# Reading a nanobody interface with CusF

The starting design is a 126-residue nanobody directed at CusF, a copper/silver efflux protein from Gammaproteobacteria. All structures and binding effects here are inferred by computation, not observed.

Target sequence: MKNTFVRFAAVAALSLAAITAQATVNTYQAHGSVVAVNAADQTITVKQDAVSELGWPARTFTYKANGSNVLNGIEAGQTVDVKFTSSNTFNANAHFVTPVSQ

Starting design: QVQLVESGGGLVQAGDSLRLSCAASGRPISSYDMGWFRQALGKEREFVAVIDYFSGSTYYTDSVKGRFTISRDNAKNTVYLQMNSLKPEDTAVYYCARLREDAGYGDDWTSYVDYWGQGTQVTVSS

Predicted starting complex, target first:
């Protein structure tokens, strides 16, 4: 008796469930002096040390604040730590700006 | 004093390639982000491409991604724009630009330019 084939038709219903890849949000830190705060634009310009994790040299850089309260109490002339995210060398969002002791 | 002089423009047909050059004089470009902008007749000057001074990272406006490549040669004090698969909508005067030291934010790229080149015309016929 030849060949009885058992056909397992596994219909994988590929629901395209979006795999929510748990993206690791890389937050970086810069240290520097505040050159300017622009409340209308929600930006902060910092003359900062290198950010070695990103290969950034020491430079003056302008961050977009990621929220209206990020820049509260921050003034030009202060020394700060900036916690930020960035997708390229030209744009970064500051999530926290923390004055450091004078 | 810094001067930026573009060259390499001309009249070409759709699908052709052109390479623009931007020669800088007066000061080295090695510590500055450099960019290309363009202005079509009757339109505002718009951002095309930028290259940083320290890593060679680039950013492009969406309409040119995959077709245009910005590069730099700091030893020759020169910036390039390789334009492939040209389309009639690429017709414009192309400007080289040096960006301010504090550039690094936003889509308002023209506000970060401290020196503009003289411009070179690129015309793409169908």

Numbering runs sequentially along each chain, without an antibody scheme. Target residues are always marked as such; the rest belong to the nanobody.

Val50, Asp52 and Tyr59 of CDR2 join Trp109 of CDR3 around target Phe90, and Asp52 hydrogen-bonds to target Thr89. Tyr53 and Phe54 meet the loop containing target Pro57. In CDR3, Asp102 lies against target Thr60, while Tyr105 pairs backbones with target Phe90.

Each candidate is compared with the parent sequence, the best design up to that point.

## Candidate 1

Is glycine 104 to histidine, with tyrosine 105 to threonine, a gain-of-affinity change?

Result: Yes, predicted affinity improves, and both changes carry forward. Gly104 only grazed the target, whereas His104 rests on target Thr62. Thr105 keeps the backbone bond to target Phe90, packs against it, and adds packing and a hydrogen bond with target Asn91. Either CDR3 change could be responsible.

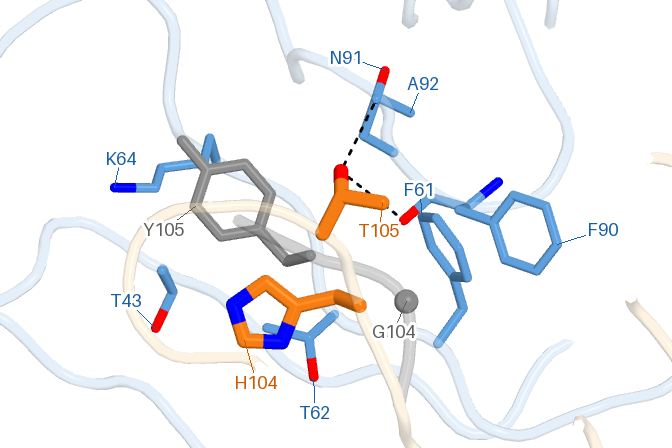
Glycine 104 to histidine and tyrosine 105 to threonine near target Thr62, Phe90 and Asn91, with old side chains gray, new ones orange and target residues blue. In every panel, a dashed line is a polar contact in that particular model; the text follows the consensus of the predictions, so the two can differ.

## Candidate 2

Is serine 55 to asparagine, with aspartate 102 to glutamate, an upgrade over the parent sequence?

Result: Yes, it is a predicted upgrade, and both are kept. Ser55 scarcely reached target Thr89; the longer Asn55 hydrogen-bonds to it and to the backbone of target Leu54. Glu102 loosens its contact with target Thr60, but Asp33 gains a salt bridge to target Arg59. The added polar contacts may explain the gain.

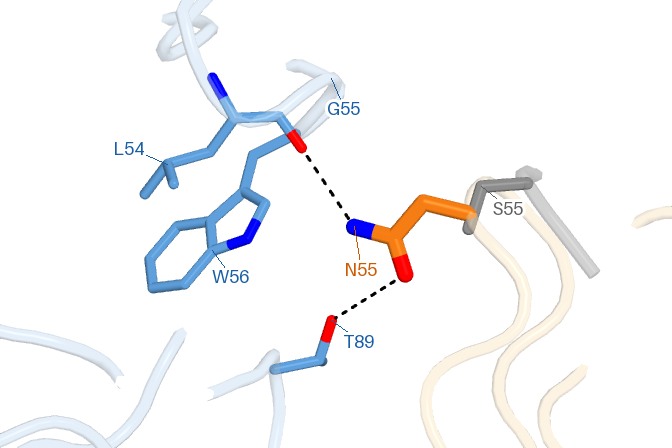
Serine 55 to asparagine beside target Leu54 and Thr89.

## Candidate 3

Evaluate histidine 104 to glycine with threonine 105 to tyrosine: better binder, worse binder, or equivalent?

Result: A better binder, by prediction, so this reversal is retained. In the current parent, His104 and Thr105 only brush the target. Gly104 and Tyr105 both form backbone bonds with target Phe90, and Ala103 pairs with target Thr60, although the Asp33 salt bridge disappears. The preferred residues here seem to depend on the surrounding sequence.

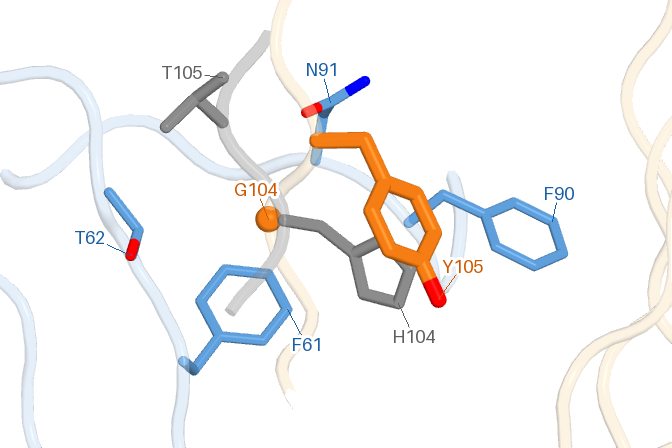
Histidine 104 to glycine and threonine 105 to tyrosine near target Thr62 and Phe90, with the old binder laid onto the new pose.

## Candidate 4

Does isoleucine 51 to proline, with asparagine 55 to glycine, bring a gain in affinity?

Result: No, predicted affinity falls sharply, and the parent stays. No reliable binding pose emerges. Ile51 hardly touched target Phe90, but proline may distort the CDR2 backbone, while glycine removes the side chain that bonded to target Leu54.

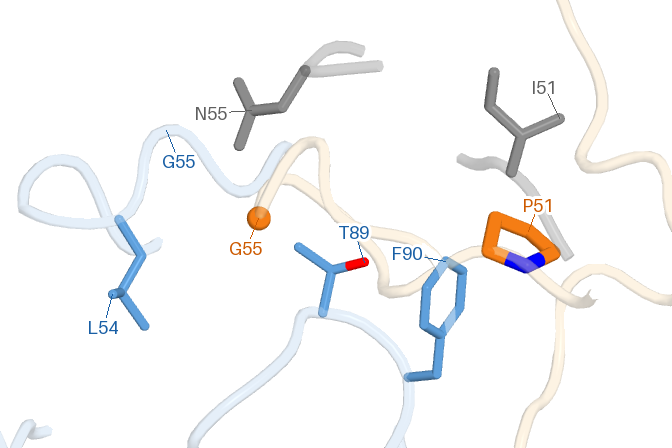
Isoleucine 51 to proline and asparagine 55 to glycine, overlaid on the parent pose near target Leu54 and Phe90.

## Candidate 5

Do valine 50 to isoleucine, tyrosine 59 to threonine and tyrosine 112 to histidine upgrade the parent sequence?

Result: No, they are a large predicted downgrade and are dropped. The model cannot place this nanobody confidently. Val50 and Tyr59 both packed on target Phe90, so enlarging one and shortening the other may spoil that fit. Tyr112 only skimmed target Thr62.

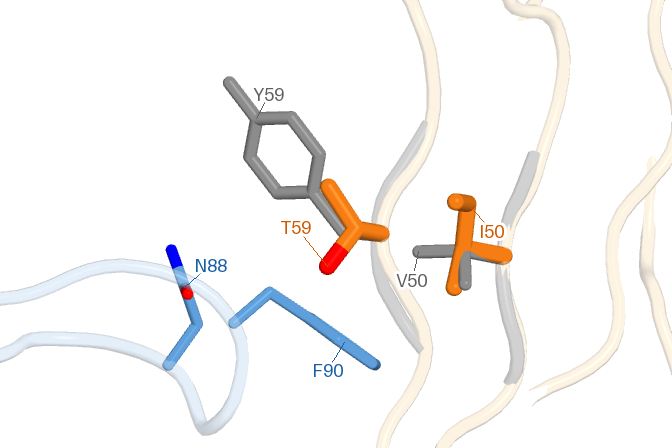
Valine 50 to isoleucine and tyrosine 59 to threonine, overlaid on the parent pose at target Asn88 and Phe90.

## Candidate 6

Evaluate asparagine 55 to valine, tyrosine 59 to leucine and glycine 106 to aspartate: better, worse, or equivalent?

Result: Better predicted binding, and all three carry forward. Leu59 keeps the packing on target Phe90 and adds target Asn88. Val55 gives up the bond to target Leu54, and backbone bonds from positions 105 and 106 to target Asn91 vanish. Leucine's nonpolar fit is a plausible source of the gain, though it is not tested alone.

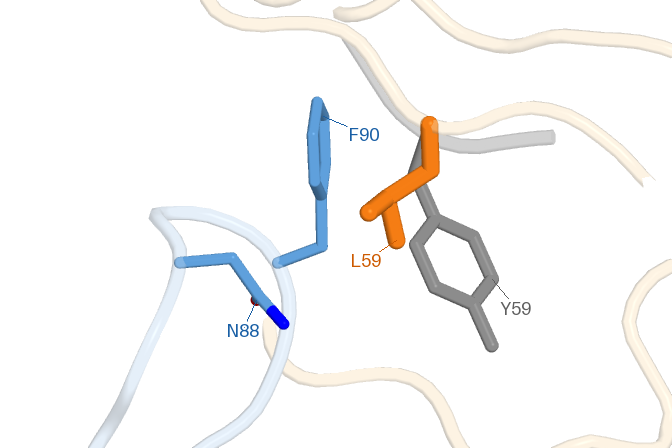
Tyrosine 59 to leucine against target Asn88 and Phe90.

## Candidate 7

Is aspartate 33 to isoleucine, with phenylalanine 54 to threonine, a gain-of-affinity change?

Result: No, it greatly reduces predicted affinity, so neither is kept. The pose becomes uncertain. Asp33, in CDR1, lay against target Phe90, while Phe54 spanned target Gly55, Trp56, Pro57, Arg59 and Thr89. Threonine is probably too small to cover that surface.

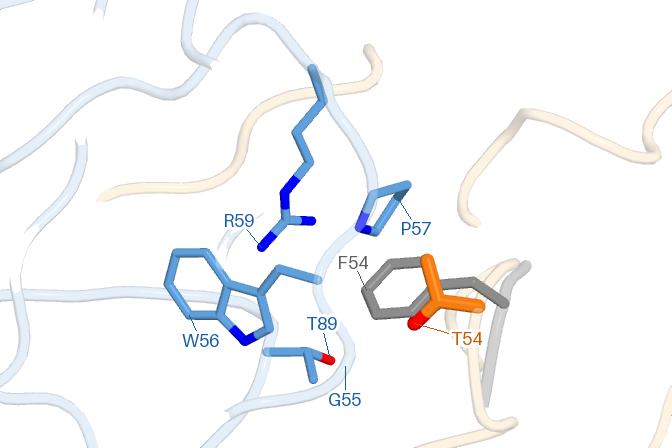
Phenylalanine 54 to threonine, overlaid on the parent pose near target Trp56, Pro57 and Arg59.

## Candidate 8

Is glutamate 102 to aspartate, with aspartate 108 to proline, an upgrade for binding?

Result: No, the prediction is a steep downgrade with no dependable pose, and the parent stands. Glu102 packed on target Thr60, but so did aspartate in the starting design. Suspicion therefore falls on proline, which could reshape CDR3 even though Asp108 had no steady target contact.

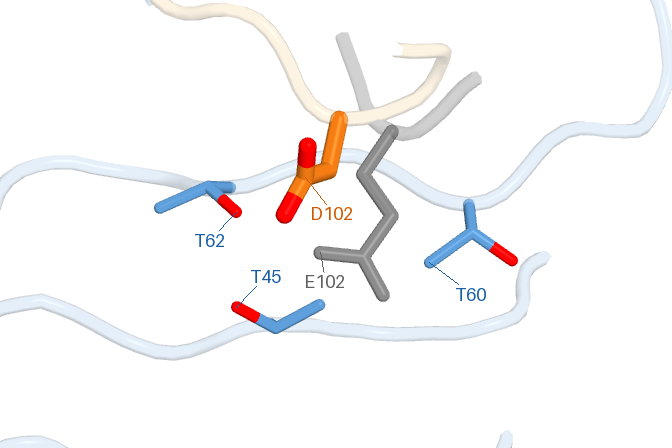
Glutamate 102 to aspartate, overlaid on the parent pose near target Thr45, Thr60 and Thr62.

## Candidate 9

Evaluate aspartate 33 to tyrosine with aspartate 52 to asparagine: better, worse, or equivalent?

Result: A far worse predicted binder, which is set aside. No convincing pose is found. Both aspartates bordered target Phe90, where tyrosine may be too bulky. Asparagine also removes the charge at position 52 and could alter its hydrogen bond to target Thr89.

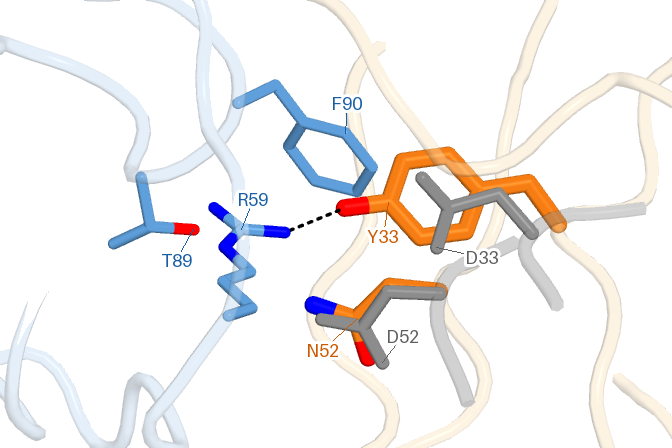
Aspartate 33 to tyrosine and aspartate 52 to asparagine near target Arg59, Thr89 and Phe90.

## Candidate 10

Does aspartate 33 to glycine, with tyrosine 105 to tryptophan, raise affinity?

Result: No, computed affinity drops heavily, and both are discarded. Each position loses its contact with target Phe90, with Trp105 lying instead on target Asn91, Ala92 and Asn93. Ala103 also loses its backbone bond to target Thr60, suggesting that CDR3 has slipped.

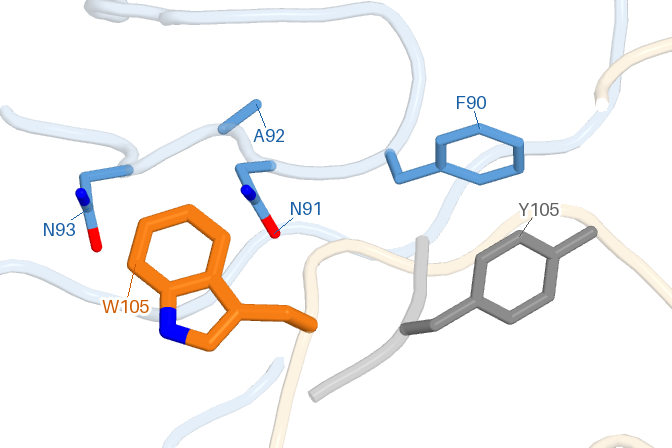
Tyrosine 105 to tryptophan beside target Phe90, Asn91, Ala92 and Asn93.

## Candidate 11

Is alanine 103 to leucine, with tyrosine 105 to leucine, an upgrade over the parent sequence?

Result: No, it is a major predicted downgrade and goes no further. Ala103 packed on target Arg59 and Phe61 and paired backbones with target Thr60 and Thr62. Leu103 only grazes that strand, and Leu105 leaves target Phe90. Such close backbone pairing may require a small residue at 103.

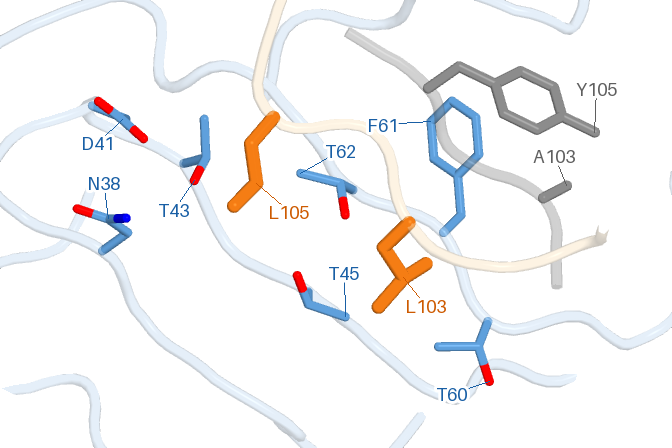
Alanine 103 to leucine and tyrosine 105 to leucine near target Thr60, Phe61 and Thr62, with the old binder laid onto the new pose.

## Candidate 12

Evaluate tyrosine 53 to phenylalanine with leucine 59 to glutamine: better, worse, or equivalent?

Result: Much worse in the prediction, so the parent remains. The binding position is unresolved. Position 53 keeps a ring suited to target Pro57 but loses its hydroxyl. Polar glutamine may be a poor replacement for leucine against target Phe90.

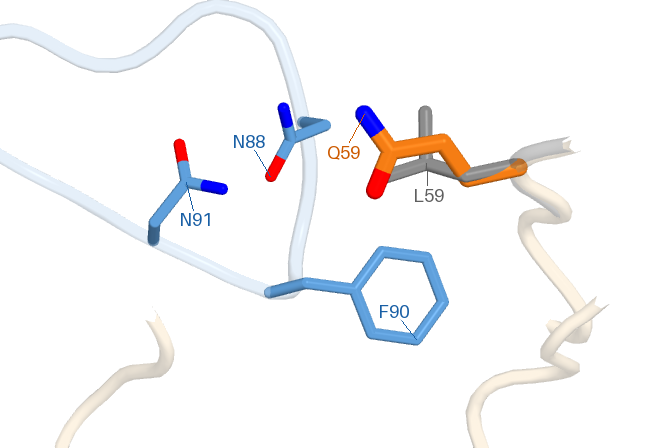
Leucine 59 to glutamine, overlaid on the parent pose near target Asn88, Phe90 and Asn91.

## Candidate 13

Is aspartate 52 to tyrosine, with tyrosine 53 to isoleucine, a gain-of-affinity change?

Result: No, expected affinity is far lower, and the pair is rejected. There is no trustworthy pose to inspect. Tyrosine probably crowds the spot where Asp52 bonded to target Thr89, while isoleucine removes the ring that lay on target Pro57.

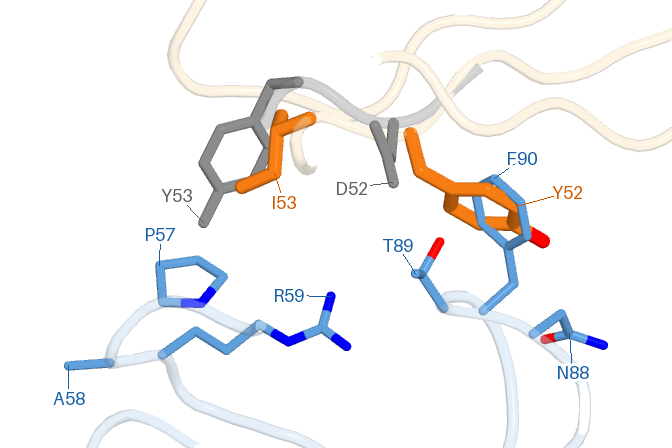
Aspartate 52 to tyrosine and tyrosine 53 to isoleucine, overlaid on the parent pose near target Pro57, Thr89 and Phe90.

## Candidate 14

Does isoleucine 51 to glutamate, with arginine 100 to glutamine, upgrade the parent sequence?

Result: No, it is predicted to be a sideways move, and the parent is retained. Glu51 touches target Phe90 as lightly as isoleucine did. Gln100 loses a faint contact with target Thr62, and Asp33 stops packing on target Phe90. Both changed side chains appear peripheral to binding.

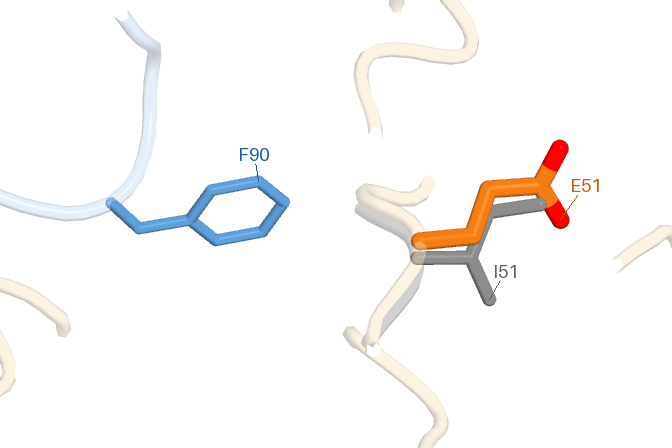
Isoleucine 51 to glutamate near target Phe90.

## Candidate 15

Evaluate valine 50 to tyrosine, tyrosine 53 to valine and phenylalanine 54 to leucine: better, worse, or equivalent?

Result: Far worse predicted binding, and none is adopted. The model settles on no clear pose. The changes add bulk beside target Phe90 and remove both rings from target Pro57, and any of them could be responsible.

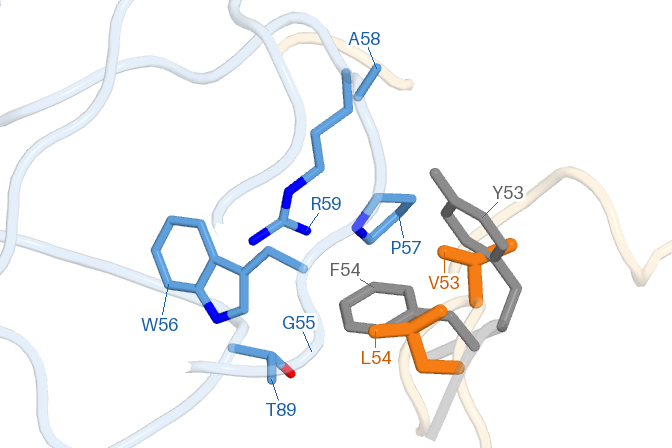
Tyrosine 53 to valine and phenylalanine 54 to leucine, overlaid on the parent pose near target Trp56, Pro57 and Arg59.

## Candidate 16

Does glutamate 102 to tyrosine, with tyrosine 105 to glutamine, improve affinity?

Result: No, modelled affinity declines sharply, leaving the parent in place. Position 102 moves from target Thr60 to target Thr45. Gln105 rests on target Thr62, giving up the packing and backbone bond with target Phe90. Phe54 and Ala103 also lose target Arg59, so the disturbance appears to spread across both loops.

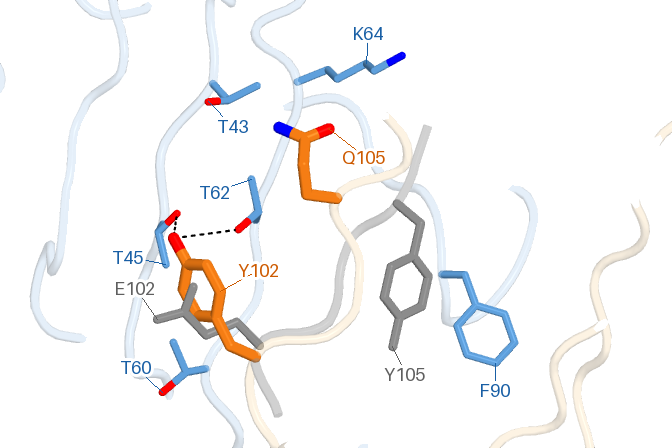
Glutamate 102 to tyrosine and tyrosine 105 to glutamine near target Thr45, Thr60, Thr62 and Phe90.

## What CusF wants from a binder

The best design is candidate 6, with a confidently modelled interface and far better predicted binding than the start. Its net changes are serine 55 to valine, tyrosine 59 to leucine, aspartate 102 to glutamate and glycine 106 to aspartate.

Final design: QVQLVESGGGLVQAGDSLRLSCAASGRPISSYDMGWFRQALGKEREFVAVIDYFVGSTLYTDSVKGRFTISRDNAKNTVYLQMNSLKPEDTAVYYCARLREEAGYDDDWTSYVDYWGQGTQVTVSS

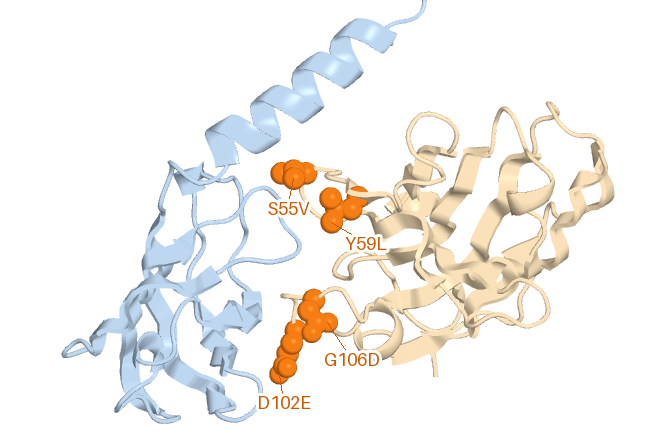
The final complex, with the target pale blue, the binder pale orange and side chains that differ from the start as orange spheres.

Because every candidate combines changes, preferences at single positions remain inferences. The predictions favor enclosing target Phe90 with nonpolar Val50 and Leu59, aromatic Tyr105 and Trp109, and compact Asp33 and Asp52, the latter also bonding to target Thr89. They favor rings at 53 and 54 over target Pro57. Along the target strand from Arg59 to Thr62, they favor a small Ala103 that permits backbone pairing, with Glu102 alongside.

Positions 51, 55 and 100 appear more tolerant. The predictions argue against proline at 51 or 108, extra bulk at 33, 50, 52 or 103, polar residues at 59, and changes that pull position 105 away from target Phe90.